The target is a bacterial VOC family protein.

Target sequence: MNRKEQEQPWVTEKWGWKYHHLGIPTTNVMPDERYLPQFKFYVSGFPESPFGIEWMRFEDDSPMHELIKTVPHLAFEVENLDEELNKHAFEILTAPNSPMDQVRVAMIKHNGAPIELIEFRQKKS

Starting minibinder sequence: SNYTKEELIQMFKQLESRYNWALIFIYREGPGSGGLTKEETEDLIDYIEDLIQQIEQLLDDPDYDKEKVEELLEQLKEAVEELRQ

Modelled complex:
């Protein structure tokens, strides 16, 4: 594929996904980390990053999937998570779940890399 | 209630997991990005952290107070659901 003919990857131009963040595992202690005790890792950087960079520093015994702990992941907003997962033959790493009442997420695997899909739902009137 | 200690521990771990998932999104989007103000979100997080610490201490006691753990778990459940709005 010739990237000069496209401004954006297919997921944005053809599938309508919106870039959300790049999560990068690190061993460096970062400024202003927040610890997530159940997941045994520290998160930092995203709120102040104009590029959407989210740093993740895992403790040795973190229960997170090995791929998430070692390989950077891209995250995209999707309009309808179930529809996107049904349209495509993705390998699922984490089945759809709801971290907030108005949010659904899933993780897929592509070419050895984790991809996060996020649906922000509109509140019920 | 007839919950075993093992069942109470599993209920606690489930609530902690729900709380930590919510924390990731609150961190990303900012306190006050959901149905609560920034101050309400921060106060609720402090309250939840205190409940978690108390439940951990009670469950670590070989003679744990089952009724107190059940009471605190109900309070934790309500707080986590409020946070997730």
């Amino acid at each position: 594929m010739n990237r000069k003919e496209q401004e954006q990857p297919w997921v944005t131009e053809k599938w309508g996904w919106k870039y959300h963040h790049l999560g990068i595992p690190t061993t460096n202690v970062m400024p202003d980390e927040r610890y997530l005790p159940q997941f045994k890792f520290y998160v930092s950087g995203f709120p102040e990053s104009p590029f959407g960079i989210e740093w993740m520093r895992f403790e040795d015994d973190s229960p997170m999937h090995e791929l998430i702990k070692t390989v950077p992941h891209l995250a995209f907003e999707v309009e309808n998570l179930d529809e996107e997962l049904n349209k495509h033959a993705f390998e699922i790493l984490t089945a759809p779940n709801s971290p907030m009442d108005q949010v659904r997420v899933a993780m897929i695997k592509h070419n050895g890399a984790p991809i996060e899909l996020i649906e922000f739902r509109q509140k019920k009137s | 209630s007839n919950y075993t200690k093992e069942e109470l521990i599993q209920m606690f771990k489930q609530l902690e997991s729900r709380y930590n998932w919510a924390l990731i999104f609150i961190y990303r989007e900012g306190p006050g990005s959901g149905g609560l103000t920034k101050e309400e979100t921060e106060d609720l997080i402090d309250y939840i952290e205190d409940l978690i610490q108390q439940i951990e201490q009670l469950l670590d006691d070989p003679d744990y107070d089952k009724e107190k753990v059940e009471e605190l778990l109900e309070q934790l459940k309500e707080a986590v659901e409020e946070l997730r709005q």

All structures and binding effects described here are computed predictions, and none has been measured.

## Candidate 1: position 25

With proline in place of the binder's Phe25, predicted affinity is much lower. The phenyl ring rests on a hydrophobic patch formed by the target's Pro99, Val103, Val105, Ile118 and Phe120. Proline probably both vacates that patch and disrupts helix 1, and no reliable binding pose emerges.

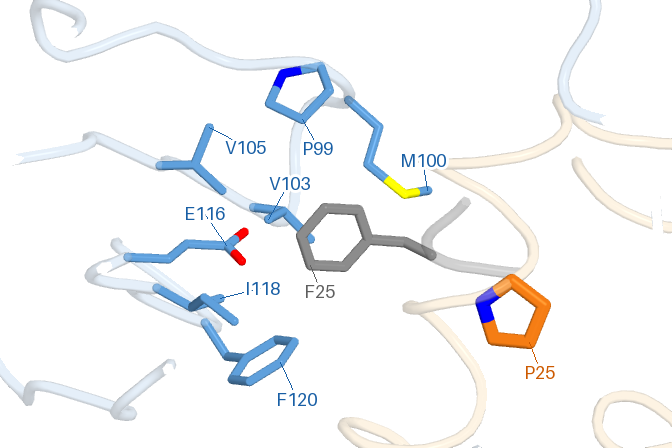
Proline in place of Phe25 near the target's Pro99, Val103 and Phe120, with the old side chain gray, the new one orange and target residues blue. Here and below, any dashes link polar atoms that lie close in one sampled model; the discussion ignores those that don't recur across predictions.

## Candidate 2: position 21

Tyrosine in place of Trp21, in helix 1, lowers predicted affinity. Both rings touch the target's Phe39 and Pro99, and tyrosine adds a hydrogen bond to Asn97. Tryptophan's broader nonpolar face may be worth more than that bond. The starting design remains the baseline.

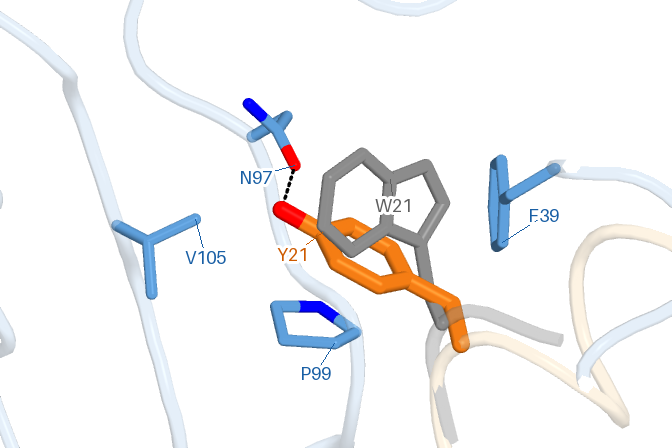
Tyrosine in place of Trp21, with the target's Phe39, Asn97 and Pro99.

## Candidate 3: positions 24 and 84

Leucine in place of Ile24, together with threonine in place of Arg84, gives higher predicted affinity. Leu24 keeps the target's Leu36 and trades Phe39 for Phe41 and Val43. In helix 3, Thr84 gives up arginine's salt bridge to the target's Asp101 and hydrogen bonds to the Ser98 and Pro99 backbone, but lies against Met100. The binder's Asn20 also gains hydrogen bonds to the target's Gln38 and Phe39.

Better nonpolar fit may contribute, though neither replacement can be credited alone. Both enter the baseline.

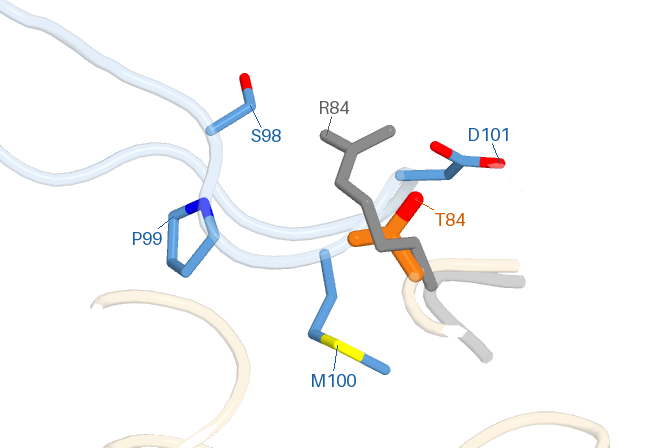
Threonine in place of Arg84, with the target's Ser98, Pro99, Met100 and Asp101.

## Candidate 4: position 49

Predicted affinity is higher with glutamine in place of Glu49, in helix 2. The replacement removes a negative charge, but either side chain only grazes the target's Pro37 and Gln38, so contacts do not explain the gain. Gln49 is carried forward.

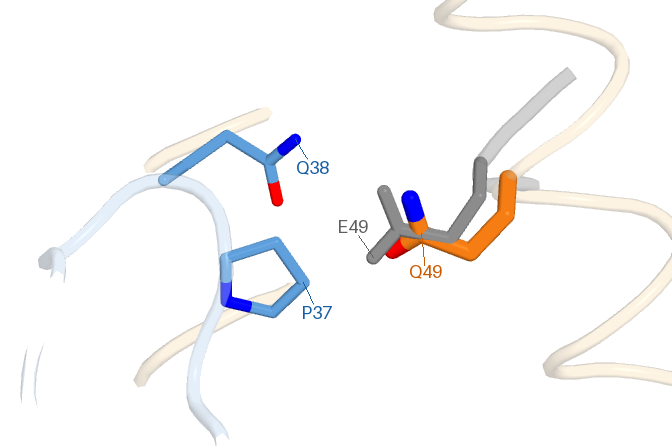
Glutamine in place of Glu49, with the target's Pro37 and Gln38.

## Candidate 5: position 29

Histidine in place of Glu29 leaves predicted affinity much lower. Glutamate hydrogen-bonds to the target's His20, whereas histidine leans on Phe46 instead. A carboxylate is a good partner for a histidine ring, and nonpolar contact seems a poor substitute.

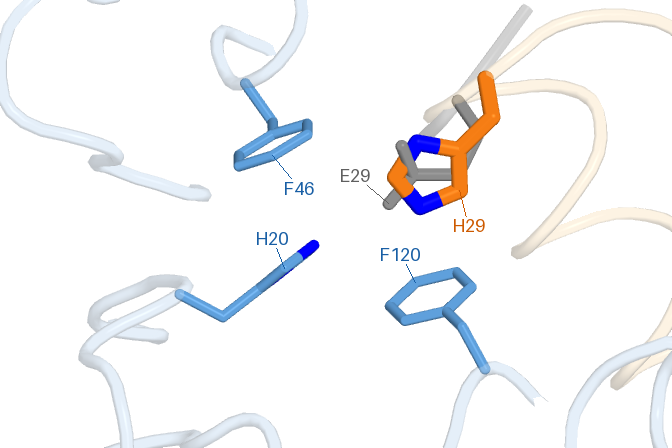
Histidine in place of Glu29, with the target's His20, Phe46 and Phe120.

## Candidate 6: positions 24 and 28

This candidate has valine in place of Leu24 and lysine in place of Arg28, and its predicted affinity is much lower. The shorter valine touches the target's Leu36 and Phe39 but misses Phe41 and Val43. Lysine keeps the salt bridges to the target's Glu54 and Glu116, yet loses arginine's contact with His20, His21 and Phe46. The binder's Asn20 loses its hydrogen bonds too. Either replacement could be responsible, but preserving charge is evidently not enough.

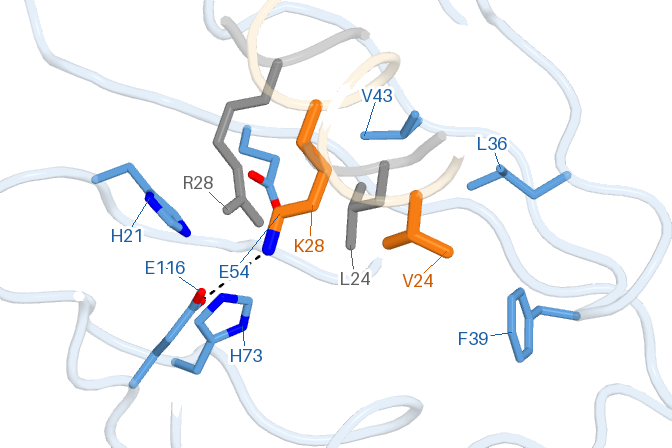
Valine in place of Leu24 and lysine in place of Arg28, with the target's Leu36, Val43, Glu54 and Glu116.

## Candidate 7: positions 29 and 85

With serine in place of Glu29 and lysine in place of Gln85, predicted affinity falls far below the baseline. Serine finds no lasting partner, while the terminal residue 85 stays at the fringe of the target's Met100 to Gln102 loop. As in candidate 5, the hydrogen bond to the target's His20 disappears, a plausible cause, although lysine may contribute.

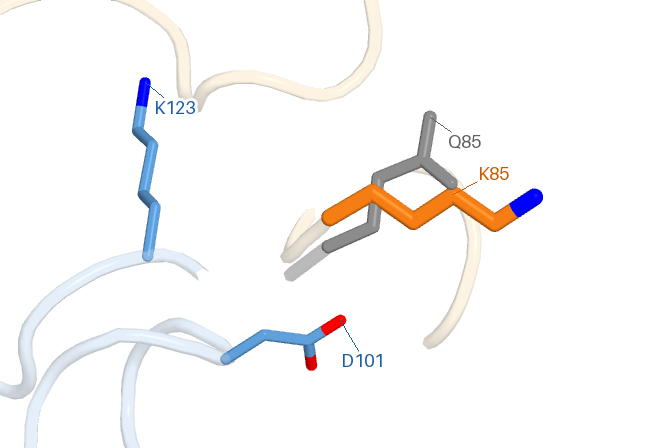
Lysine in place of Gln85, with the target's Asp101 and Lys123.

## Candidate 8: positions 23 and 85

Valine in place of Leu23, paired with lysine in place of Gln85, makes predicted affinity much lower. Leucine only brushes the target's Tyr35, Leu36 and Pro37 here, valine sits against Leu36, and residue 85 remains peripheral. These contacts offer no clear explanation, and the effects cannot be separated.

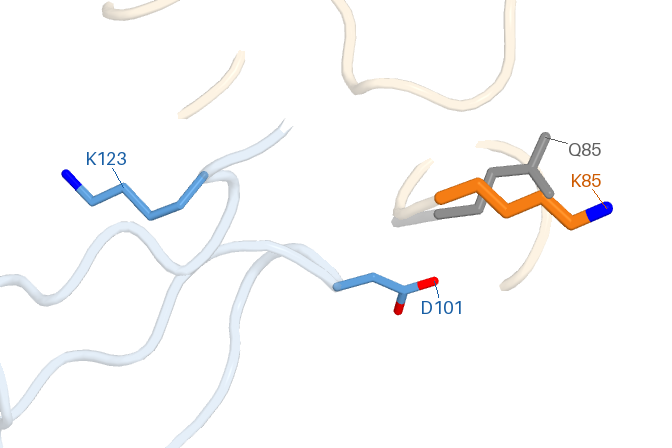
Lysine in place of Gln85, beside the target's Asp101 and Lys123.

## Candidate 9: positions 28 and 49

Predicted affinity is much lower with alanine in place of Arg28 and tryptophan in place of Gln49. The complex has no dependable pose. Alanine cannot form arginine's salt bridges to the target's Glu54 and Glu116, a likely cost, but the bulky tryptophan might also interfere near Pro37 and Gln38.

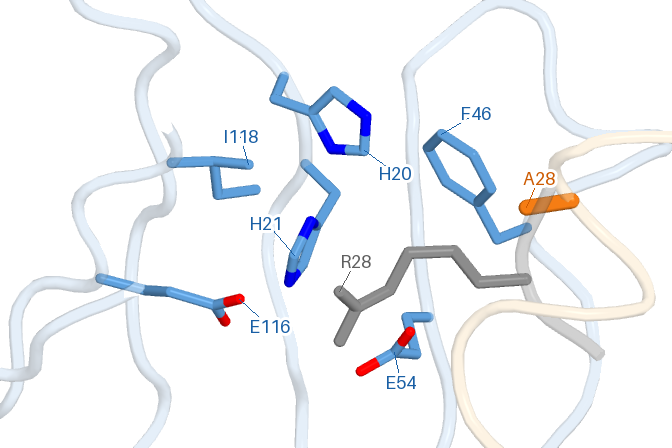
Alanine in place of Arg28, laid onto the baseline pose, with the target's His21, Glu54 and Glu116.

## Candidate 10: positions 17 and 18

Tyrosine in place of Ser17 and asparagine in place of Arg18 together yield higher predicted affinity. Both original helix 1 residues make little contact. Tyr17 now lies against the target's Phe39, Asn97 and Pro99 and hydrogen-bonds to Asn97, while Asn18 meets Pro99. The binder's Trp21 also reaches the target's Val105. The pair appears to extend the interface along the helix, and both join the baseline.

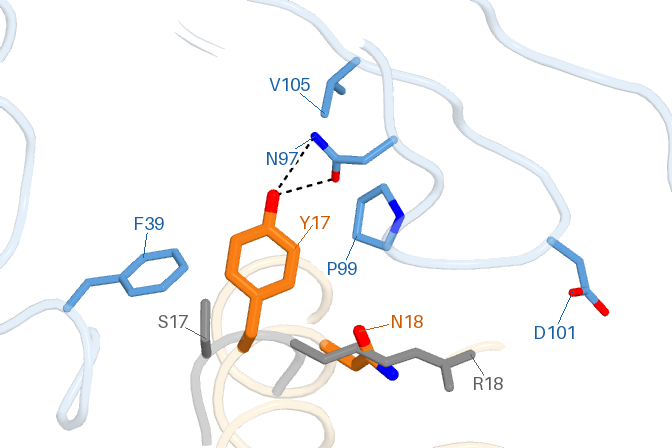
Tyrosine in place of Ser17 and asparagine in place of Arg18, with the target's Phe39, Asn97 and Pro99.

## Candidate 11: positions 18 and 22

With glutamine in place of Asn18 and valine in place of Ala22, predicted affinity is lower. Valine gains contact with the target's Met100, but glutamine largely loses Pro99, and the binder's Tyr17 no longer rests on the target's Asn97. One or both larger side chains may disturb the fit against this loop.

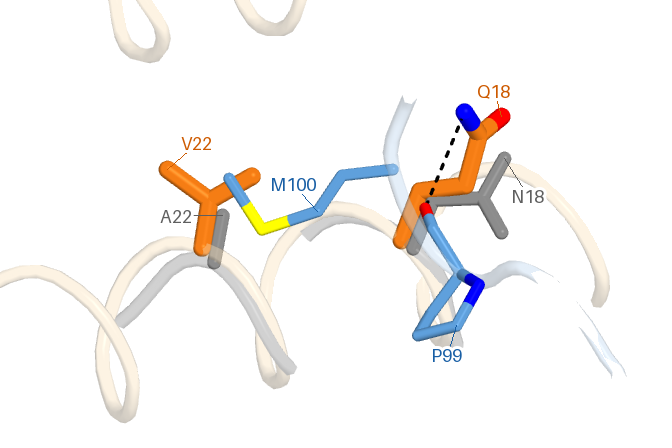
Glutamine in place of Asn18 and valine in place of Ala22, with the target's Pro99 and Met100.

## Candidate 12: positions 20 and 52

Lysine in place of Asn20, along with leucine in place of Ile52, lowers predicted affinity. The binder adopts a different pose. Asn20 nestles against the target's Leu36, Gln38 and Phe39, with hydrogen bonds to Gln38 and the Phe39 backbone. Lys20 instead pairs with the target's Glu77, close to the like charge of Lys18. Position 52, in helix 2, has little contact either way, so losing asparagine is the likelier cause.

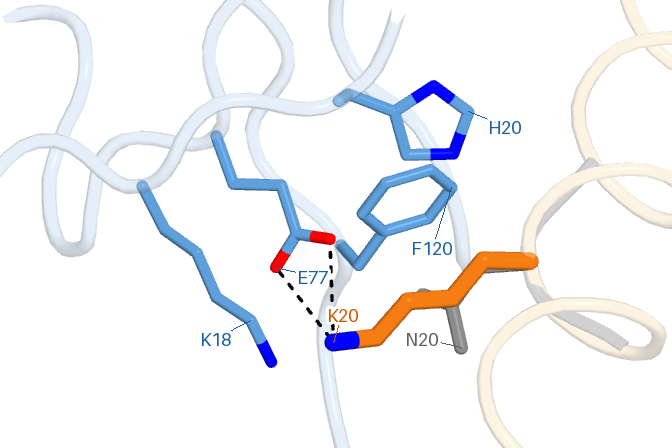
Lysine in place of Asn20, with the old binder laid onto the new pose, near the target's Lys18, Glu77 and Phe120.

## Candidate 13: position 17

Threonine in place of Tyr17 gives lower predicted affinity. It still touches the target's Phe39 but loses Pro99 and Asn97, including the hydrogen bond. This suggests that tyrosine's reach contributes to the gain in candidate 10.

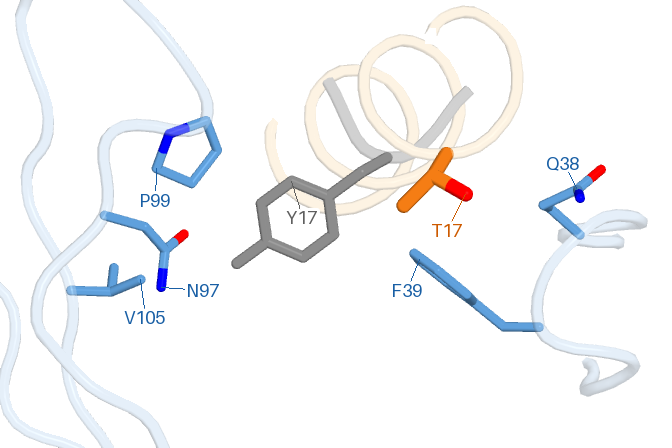
Threonine in place of Tyr17, with the target's Phe39, Asn97 and Pro99.

## Candidate 14: position 20

Predicted affinity is much lower with glycine in place of Asn20. Only faint contact with the target's Phe39 survives, and the binder's Tyr17 loses the target's Asn97 and Pro99. Asparagine's amide, which can both donate and accept hydrogen bonds, probably anchors this stretch. Glycine may also loosen the helix.

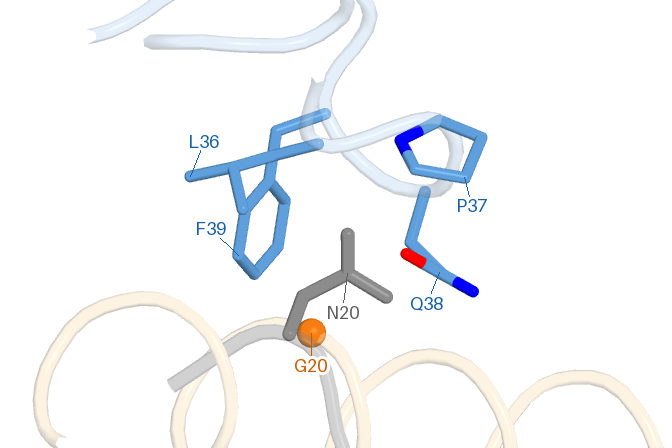
Glycine in place of Asn20, with the target's Leu36, Gln38 and Phe39.

## Candidate 15: positions 23 and 85

For glutamate in place of Leu23 and isoleucine in place of Gln85, predicted affinity is much lower. Glutamate keeps contact with the target's Leu36 and adds a salt bridge to Arg34, while residue 85 stays marginal. The binder's Tyr27 loses its packing against the target's Phe46. A charge beside the nonpolar Leu36 may be costly, though isoleucine's part is unknown.

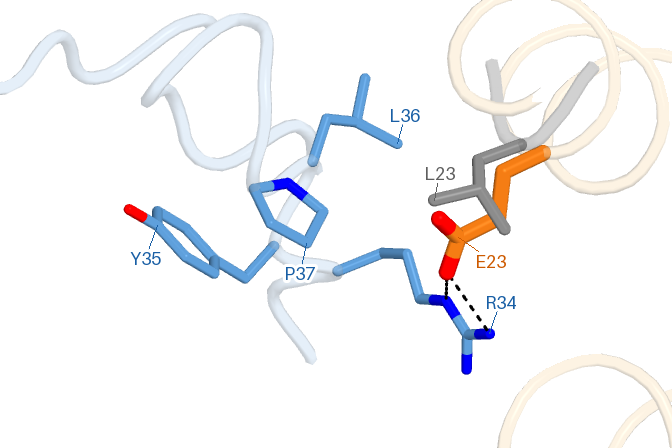
Glutamate in place of Leu23, with the target's Arg34 and Leu36.

## Candidate 16: position 23

Phenylalanine in place of Leu23 brings much lower predicted affinity. The ring touches the target's Arg34 as well as Leu36, but the binder's Tyr17 loses the target's Asn97 and Pro99. The different shape may shift helix 1.

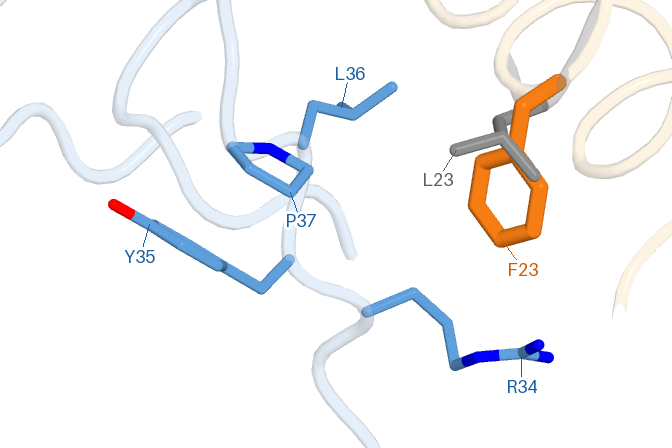
Phenylalanine in place of Leu23, with the target's Arg34 and Leu36.

## Candidate 17: position 42

With phenylalanine in place of Glu42, in helix 2, predicted affinity is much lower. Glutamate forms a salt bridge with the target's Arg34, which the uncharged ring scarcely reaches. That pairing may help seat the binder, since its Tyr17 again loses the target's Asn97 and Pro99.

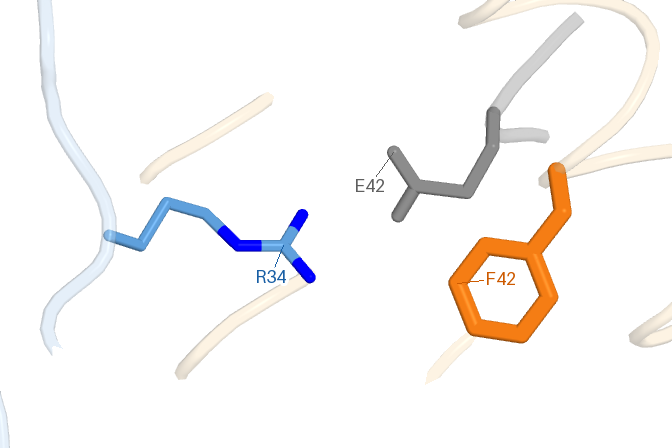
Phenylalanine in place of Glu42, with the target's Arg34.

## Candidate 18: position 23

Methionine in place of Leu23 results in much lower predicted affinity. Both touch the target's Leu36, so the local contact does not explain the drop. Elsewhere, the binder's Tyr17, Trp21 and Tyr27 lose packing against the target's Pro99, Val105 and Phe46, respectively. Taken with the other replacements here, this suggests that leucine's particular shape matters more than hydrophobicity alone.

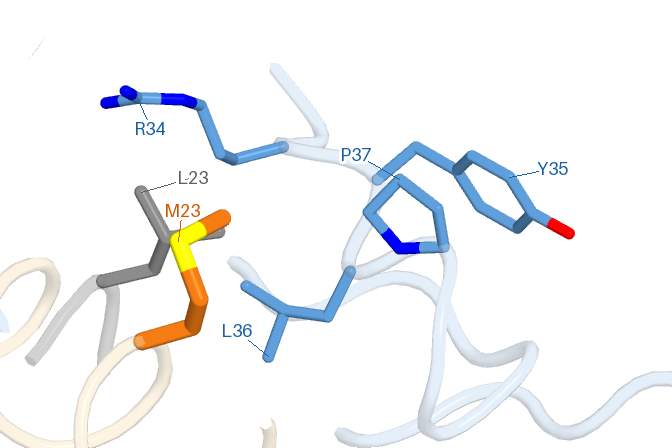
Methionine in place of Leu23, with the target's Arg34 and Leu36.

## The resulting design

Candidate 10 is the best overall, with much higher predicted affinity than the starting design and a confidently modelled interface. It carries Tyr17, Asn18, Leu24, Gln49 and Thr84.

Final sequence: SNYTKEELIQMFKQLEYNYNWALLFIYREGPGSGGLTKEETEDLIDYIQDLIQQIEQLLDDPDYDKEKVEELLEQLKEAVEELTQ

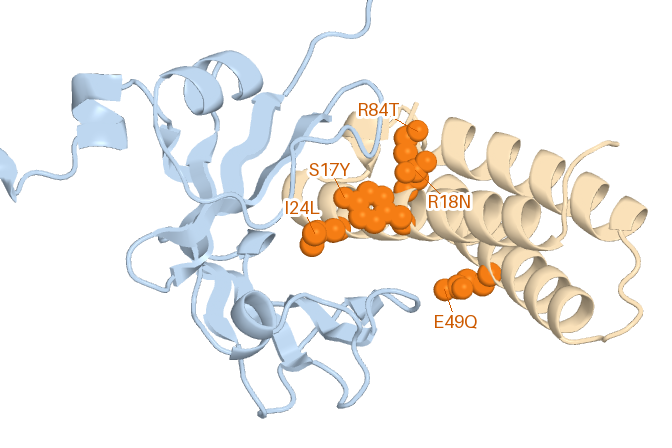
The final complex, with the target pale blue, the binder pale orange and side chains that differ from the start as orange spheres.

## What the predictions favor

Helix 1 carries most of the interface. The predictions favor large aromatics there: Tyr17 and Trp21 against the target's Phe39 and Pro99, and Phe25 against Met100, Val103 and Phe120. The binder's Tyr27, never varied, hydrogen-bonds to the target's backbone from Ser44 to Phe46. Leucine suits positions 23 and 24, beside the target's Leu36, though Leu24 is only tested alongside other replacements.

Polar positions call for specific partners. The binder's Asn20 bonds to the target's Gln38 and Phe39, Arg28 to Glu54 and Glu116, Glu29 to His20, and Glu42 to Arg34.

The predictions disfavor proline or glycine at helix 1 contacts, smaller side chains at the aromatic sites, and every alternative tried at position 23. An added hydrogen bond or salt bridge is no guarantee of higher predicted affinity, especially when established contacts are lost with it.